Interviewer: We start with a 74-residue minibinder against an anti-sigma factor antagonist from Paenibacillus.

The target sequence: MNPFSIKDVREAGSALIVELQGSLTMEAEQPLLNLRDWKRGLGGSSRTLVFDFRLVSSFSSSGIRVLTRIVRWGADGGYQSFAHGLTEQYQRLFRMLGLTTYLMIYPDEYSILQRLEA

The starting design: PSDDPNIKEYIIELGEPPGDPDNELVARLNKKTGEVTFEWLSGKKVRELTEAEKRMYAEAVRIMSELDEAEAAQ

Backbone model:
Amino acid sequence: MNPFSIKDVREAGSALIVELQGSLTMEAEQPLLNLRDWKRGLGGSSRTLVFDFRLVSSFSSSGIRVLTRIVRWGADGGYQSFAHGLTEQYQRLFRMLGLTTYLMIYPDEYSILQRLEA
Amino acid sequence: PSDDPNIKEYIIELGEPPGDPDNELVARLNKKTGEVTFEWLSGKKVRELTEAEKRMYAEAVRIMSELDEAEAAQ
Repeated sequence: MNPFSIKDVREAGSALIVELQGSLTMEAEQPLLNLRDWKRGLGGSSRTLVFDFRLVSSFSSSGIRVLTRIVRWGADGGYQSFAHGLTEQYQRLFRMLGLTTYLMIYPDEYSILQRLEA
Repeated sequence: PSDDPNIKEYIIELGEPPGDPDNELVARLNKKTGEVTFEWLSGKKVRELTEAEKRMYAEAVRIMSELDEAEAAQ
């Protein structure tokens, strides 16, 4: 088991990029919910949320639940959500759970930022 | 949470606003039989799931359980 942490938070253009690390379990809920007041938006000028999952080893149902809440608040509250760094198994799982309606999955950060230029 | 060691619970967010117990589906997987049952976290009959939804969410829950067990085995 790898302890969860938010490894980095940065802005690139209109994107807020959140790099996550370890196991997204129930221990991830408070750090993620405390990072931003997601119901009110991303803060500042950011209109796009990007999750970088490259260093995430696993997801529990609790971790997926908090992610789902954040991305669905974004859809209602004025930001779009993107992700990269997911294994094929987790991409399939997110699709089956309907999460990909609210979380657009891309191969890498560069491809997400290219999409945002369009 | 279930005290039965054969039952795993999963919460699936389905409605707006998120976090409302009326919009959170509890899936209970019986690891011994593979059967999955559903109820809304609120305990109300918020709506009926279609058979396709039940099948899809049950498969997702079984996959998640397998991934959780593979992680725990390391």

How does it sit?

Designer: Its first strand and the following loop lie along the target's Arg65, Arg69 and Arg72, with binder Glu13 and Glu24 forming salt bridges to Arg65. Its helix covers the target's Tyr90, Leu93, Met96 and Leu97. Every structure and outcome here is computed, not measured. Each candidate modifies the running best and takes its place only by outperforming it.

Interviewer: What comes of changing the binder's glutamate 13 to aspartate and leucine 67 to glutamine?

Designer: That candidate is predicted to bind much more weakly, with no reliable pose. Glu13 pairs with the target's Arg65, and Leu67 rests against its Tyr90. One replacement shortens an acid and the other makes a hydrophobic contact polar, but their effects cannot be separated.

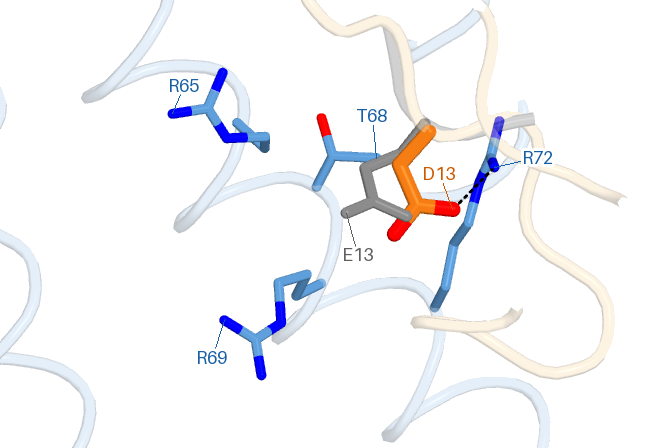
Glutamate 13 to aspartate near Arg65, Arg69 and Arg72, with the old side chain gray, the new one orange and target residues blue. Only one of the repeated predictions is pictured each time, with dashes for its possible hydrogen bonds; the description keeps to bonds found in a majority of the models.

Interviewer: And glutamate 24 to methionine with tyrosine 57 to alanine?

Designer: It is inferior by the score, and its placement is uncertain. Methionine cannot keep the second strand's salt bridge to the target's Arg65, and alanine offers less surface to its Leu97. Either could matter.

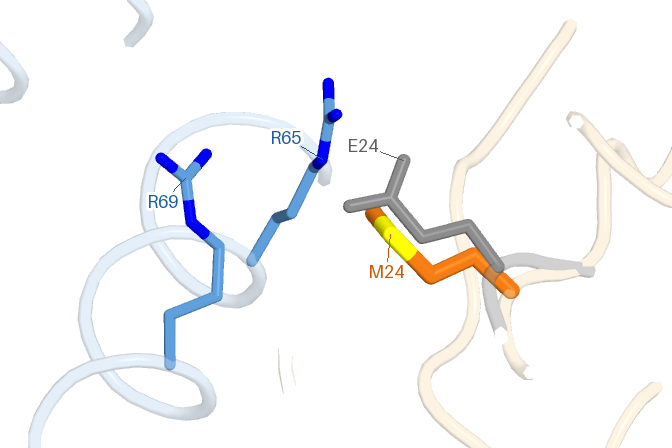
Glutamate 24 to methionine, laid onto the earlier pose beside target Arg65 and Arg69.

Interviewer: What about glutamate 16 to isoleucine, in the loop?

Designer: This is predicted to bind more tightly and becomes the running best. Glu16 pairs with the target's Arg72 but sits near its negatively charged Asp76. Isoleucine probably relieves that repulsion, and it nestles against Asp76 and Tyr102. Meanwhile, binder Glu13 takes over the Arg72 salt bridge, and Gly15 gains a backbone hydrogen bond to Tyr102.

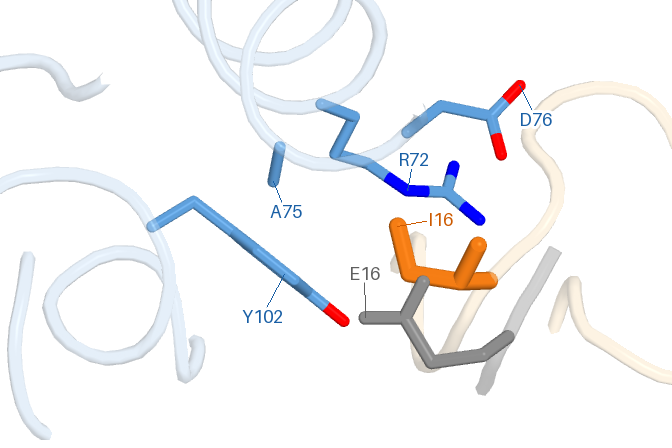
Glutamate 16 to isoleucine near target Arg72, Asp76 and Tyr102, with the old binder laid onto the new pose.

Interviewer: Proline 17 to arginine, plus glutamine 74 to valine?

Designer: The pair is far inferior by the score. Where proline only grazes the target, arginine adds a salt bridge to Asp76 and a backbone hydrogen bond to Arg72. Valine gives up glutamine's contact with the target's Met1. These contacts hardly explain the drop, though losing proline may loosen the loop.

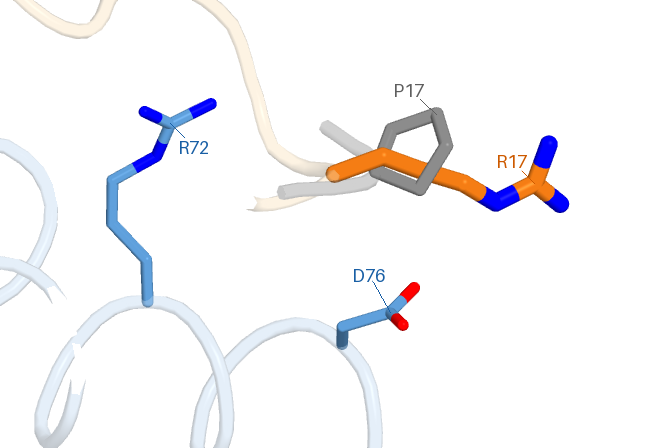
Proline 17 to arginine beside target Arg72 and Asp76.

Interviewer: How does alanine 60 to leucine fare, in the helix?

Designer: Predicted binding is much weaker. Alanine touches the target's Met96 and Leu97, whereas leucine keeps only Leu97. Binder Glu13 also trades its salt bridge with Arg72 for one with Arg69, suggesting that the extra bulk shifts the whole binder.

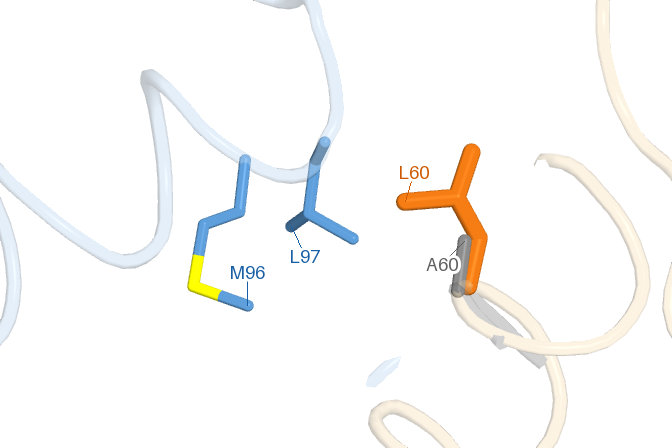
Alanine 60 to leucine near target Met96 and Leu97, with the old binder laid onto the new pose.

Interviewer: Suppose we take glutamate 13 to glutamine and methionine 64 to serine?

Designer: That is far inferior by the score, without a dependable pose. Glutamine lacks the charge that pairs with the target's Arg65 and Arg72. Serine is too small to match methionine's reach across its Ser61, Ile64, Leu93 and Leu97. Both losses plausibly contribute.

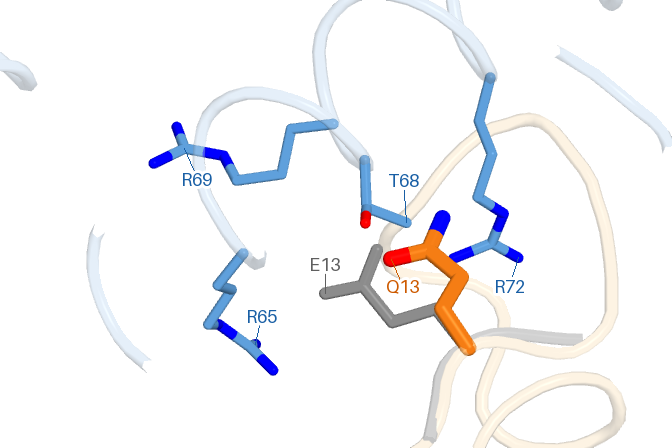
Glutamate 13 to glutamine, laid onto the earlier pose near target Arg65, Arg69 and Arg72.

Interviewer: Isoleucine 11 to aspartate, with isoleucine 16 to tyrosine?

Designer: It is predicted to bind more weakly. Despite its opposite charge, Asp11 only brushes the target's Arg65, against which isoleucine packs. Tyr16 skims Arg72, Ala75 and Asp76 and loses Tyr102. Both positions seem to fit less closely.

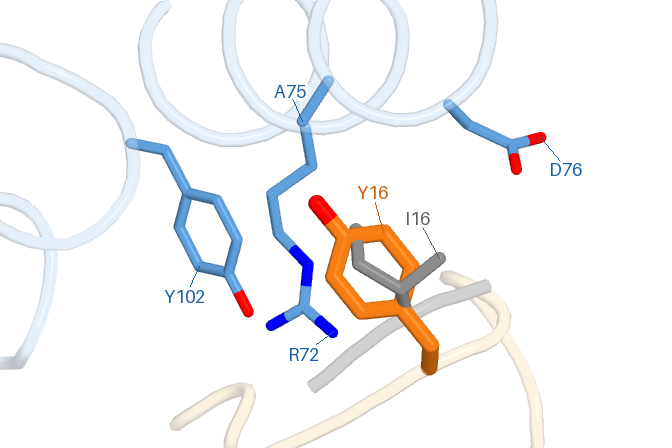
Isoleucine 16 to tyrosine among target Arg72, Ala75, Asp76 and Tyr102.

Interviewer: What of tyrosine 10 to phenylalanine, proline 17 to lysine and leucine 67 to histidine?

Designer: The trio is far inferior by the score and finds no convincing placement. It removes a hydroxyl from the ring against the target's Ser61, frees the loop backbone and puts a more polar group by its Tyr90. No single cause stands out.

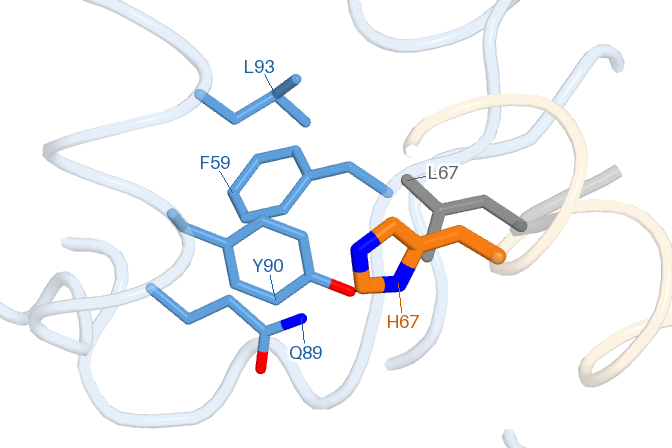
Leucine 67 to histidine near target Phe59, Tyr90 and Leu93.

Interviewer: And glutamate 59 to leucine, alanine 60 to histidine and isoleucine 63 to glycine?

Designer: Binding is predicted to be much weaker, with the pose unresolved. Leucine cannot keep glutamate's salt bridge to the target's Arg92, and histidine may crowd its Met96 and Leu97. Glycine removes the side chain covering its Leu93 and tends to destabilize helices.

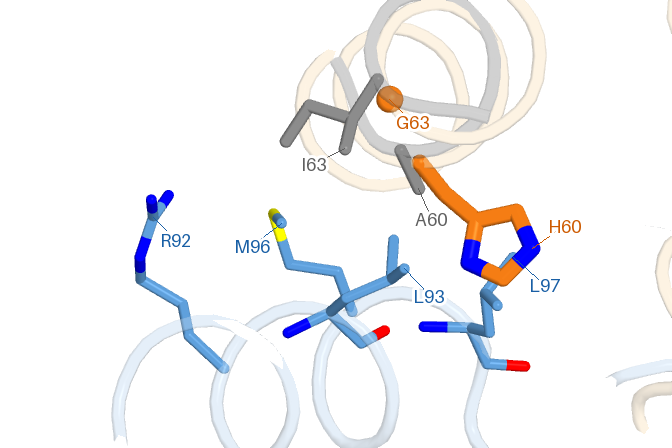
Alanine 60 to histidine and isoleucine 63 to glycine, laid onto the earlier pose near target Leu93, Met96 and Leu97.

Interviewer: Isoleucine 11 to glutamate, isoleucine 12 to alanine and leucine 67 to lysine?

Designer: This candidate is far inferior by the score, and no pose is trustworthy. Charges replace hydrophobic contacts with the target's Arg65 and Tyr90, while a light touch on its Leu97 is trimmed back. Lost packing is a plausible cause.

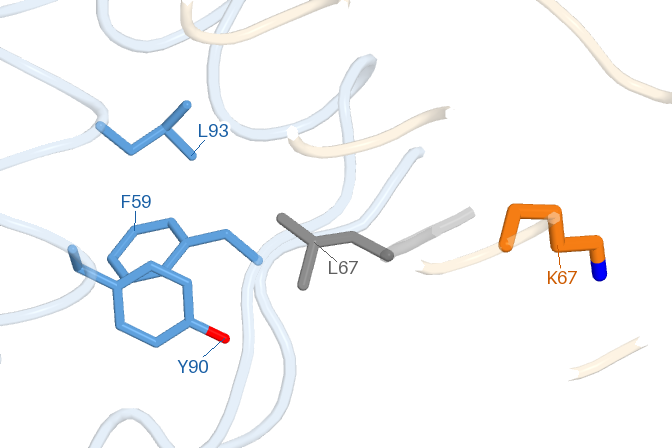
Leucine 67 to lysine, laid onto the earlier pose near target Phe59, Tyr90 and Leu93.

Interviewer: How about isoleucine 11 to threonine, glutamate 13 to leucine and tyrosine 57 to isoleucine?

Designer: They give weaker predicted binding. The strand leaves the target's arginines: Thr11 grazes Leu97, and Leu13 makes a backbone hydrogen bond there while contacting Gly98, Leu99 and Tyr102. Binder Ile57 loses tyrosine's hold on Met96 and Leu97. The new contacts apparently do not make up for the old.

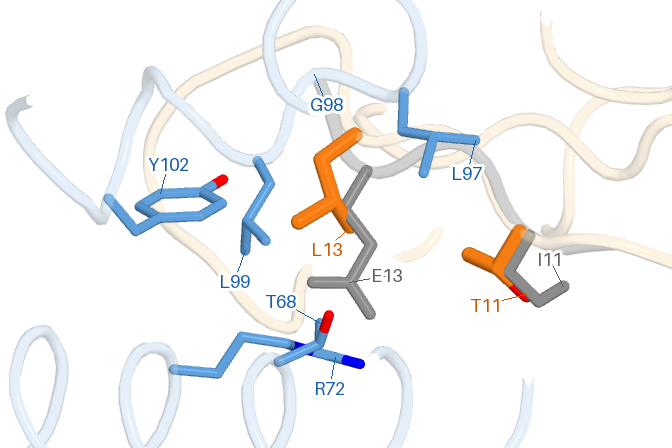
Glutamate 13 to leucine and isoleucine 11 to threonine near target Arg72, Leu97 and Tyr102, with the old binder laid onto the new pose.

Interviewer: What does glycine 15 to phenylalanine do alone?

Designer: It is predicted to bind far more weakly. The backbone hydrogen bond to the target's Arg72 survives, but the one to Tyr102 goes, as does binder Pro18's contact with Asp76. The loop may need glycine's small size or unusual backbone angles.

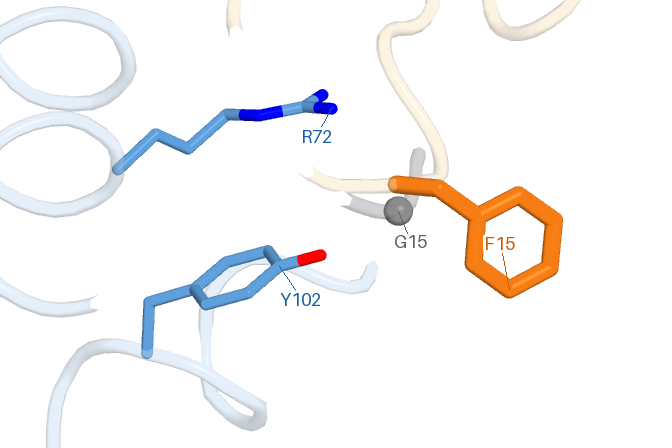
Glycine 15 to phenylalanine beside target Arg72 and Tyr102.

Interviewer: Isoleucine 11 to valine, leucine 67 to isoleucine and aspartate 68 to asparagine?

Designer: Together they are far inferior by the score, leaving the pose in doubt. These modest replacements alter packing against the target's Arg65 and Tyr90 and neutralize an acid that hydrogen-bonds to its Ser61. Exact shape or charge may count here.

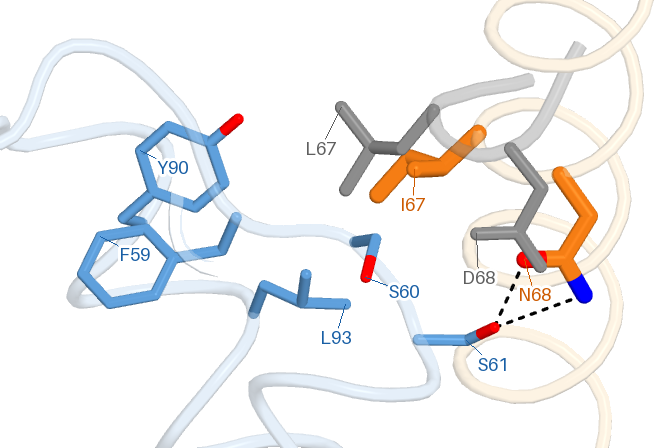
Leucine 67 to isoleucine and aspartate 68 to asparagine near target Ser61, Tyr90 and Leu93.

Interviewer: Proline 18 to aspartate, alanine 60 to arginine and methionine 64 to aspartate?

Designer: Much weaker binding is predicted, with no settled pose. Proline's ring no longer offers packing to the target's Arg72, Trp73 and Asp76. Two charges would also face its hydrophobic patch around Leu97, where shedding their water is likely costly.

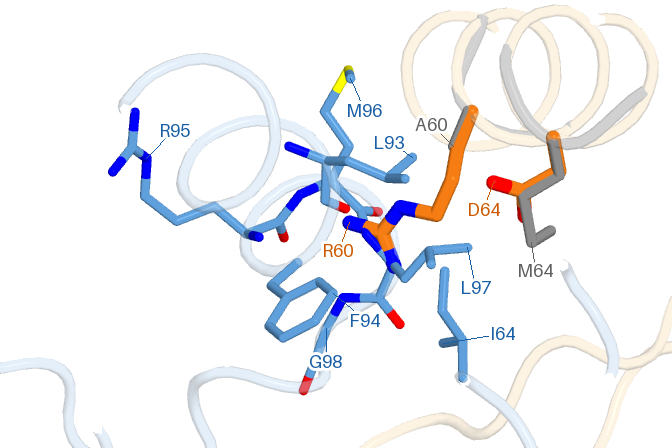
Methionine 64 to aspartate and alanine 60 to arginine, laid onto the earlier pose near target Leu93, Met96 and Leu97.

Interviewer: What about glutamate 13 to aspartate with tyrosine 57 to leucine?

Designer: This is predicted to bind much more tightly and becomes the running best. Asp13 keeps the salt bridge to the target's Arg65 and swaps the one to Arg72 for a backbone hydrogen bond. Leu57 touches Met96 and Leu97 more lightly than tyrosine, and binder Pro18 gains Arg69. The contacts do not readily explain so large a gain, and neither replacement is isolated. Still, aspartate is evidently tolerated, which casts suspicion on Gln67 in the first candidate.

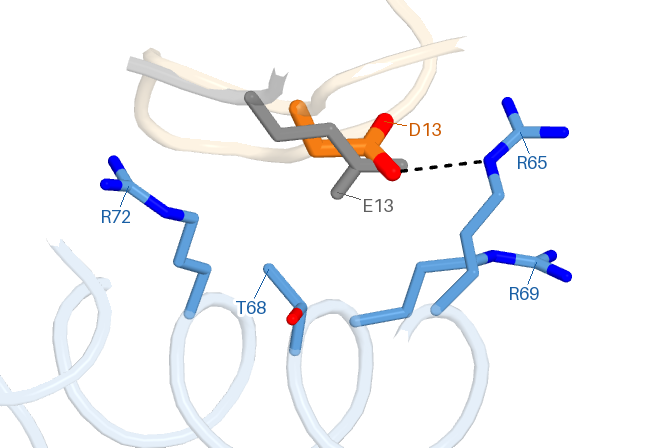
Glutamate 13 to aspartate among target Arg65, Thr68, Arg69 and Arg72.

Interviewer: Lysine 8 to arginine, asparagine 23 to leucine and lysine 45 to glutamate?

Designer: The set is superior by the score, so all three join the running best. None of these positions consistently touches the target, before or after. Binder Asp13 gains a salt bridge to the target's Arg69, so the effect may be indirect.

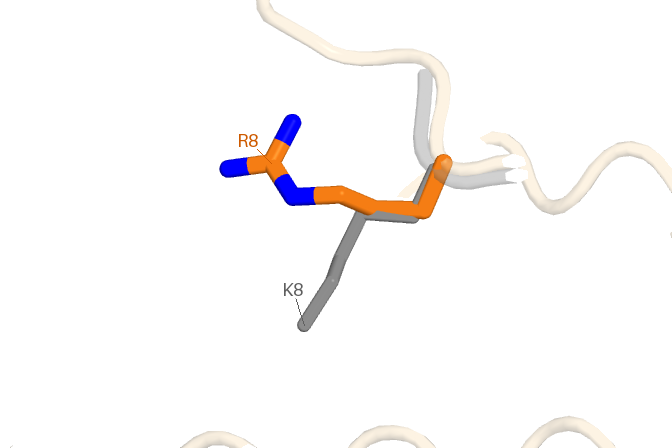
Lysine 8 to arginine, with no target residue close enough to draw.

Interviewer: Aspartate 13 to asparagine, proline 18 to aspartate and tryptophan 40 to tyrosine?

Designer: Predicted binding is far weaker. Asn13 loses the salt bridges to the target's Arg65 and Arg69, Asp18 loses proline's contacts, and binder Leu14 and Gly15 release Arg72. Position 40 stays off the interface. The loop seems to lose its anchoring.

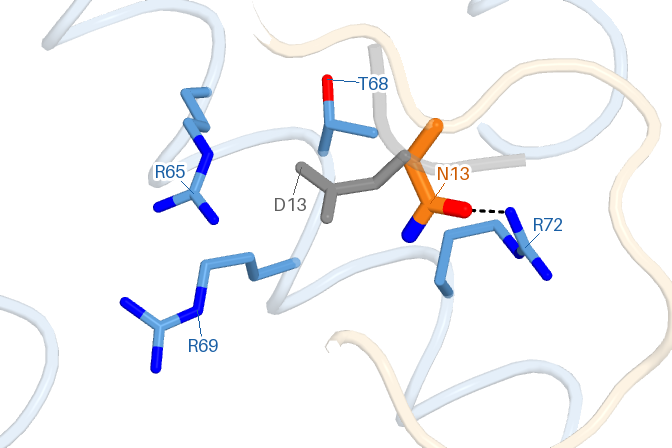
Aspartate 13 to asparagine near target Arg65, Arg69 and Arg72.

Interviewer: And aspartate 13 to phenylalanine by itself?

Designer: It is far inferior by the score. The ring lies against the target's Arg65, Thr68 and Arg72, but both salt bridges vanish, along with binder Leu14's hydrogen bond to Arg72. This suggests that packing cannot substitute for the acid.

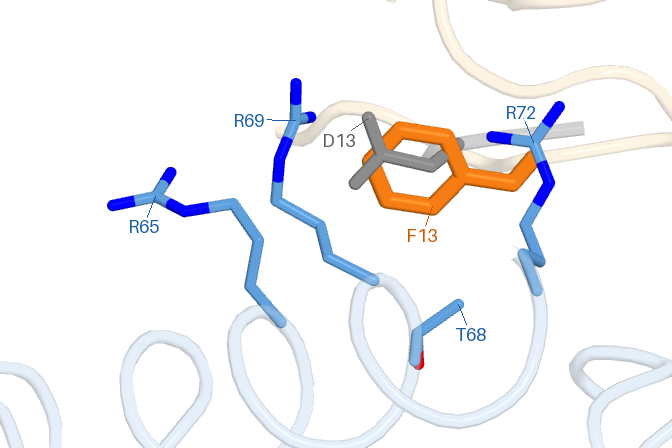
Aspartate 13 to phenylalanine among target Arg65, Thr68, Arg69 and Arg72.

Interviewer: Tyrosine 10 to asparagine, with isoleucine 63 to tryptophan?

Designer: That is predicted to bind much more weakly, and its placement is unreliable. Asparagine removes the ring against the target's Ser61, while tryptophan may be too large for isoleucine's place on its Leu93.

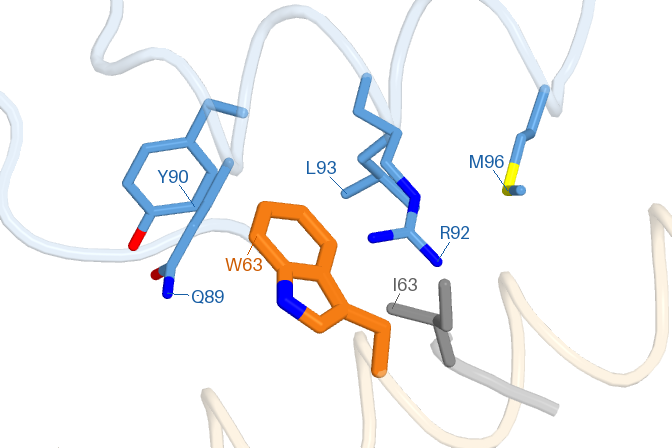
Isoleucine 63 to tryptophan near target Tyr90, Leu93 and Met96.

Interviewer: Which design comes out best overall?

Designer: The one carrying Arg8, Asp13, Ile16, Leu23, Glu45 and Leu57. It is predicted to bind much more tightly than the start, with a confidently modelled interface.

Its sequence: PSDDPNIREYIIDLGIPPGDPDLELVARLNKKTGEVTFEWLSGKEVRELTEAEKRMLAEAVRIMSELDEAEAAQ

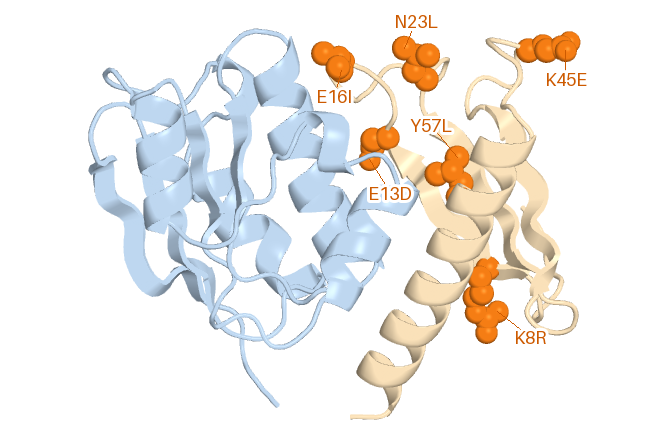
The final complex, with the target pale blue, the binder pale orange and the changed side chains as orange spheres.

Interviewer: What does this target want from a binder?

Designer: At the target's arginines, the predictions favor an acid at binder position 13, supported by Glu24, and a loop backbone that hydrogen-bonds to Arg72. They favor glycine at 15 and isoleucine at 16, which avoids a like charge beside the target's Asp76.

On the binder's helix, they favor a small Ala60 amid hydrophobic Leu57, Ile63, Met64 and Leu67, covering the target's Tyr90, Leu93, Met96 and Leu97. Binder Tyr10, Ile11, Pro17, Pro18 and Asp68 also look worth keeping. Apart from position 60, the evidence for these helix and supporting residues comes from combined replacements. The predictions disfavor neutralizing position 13, adding bulk at 15 or 60, and putting charge against the hydrophobic patch.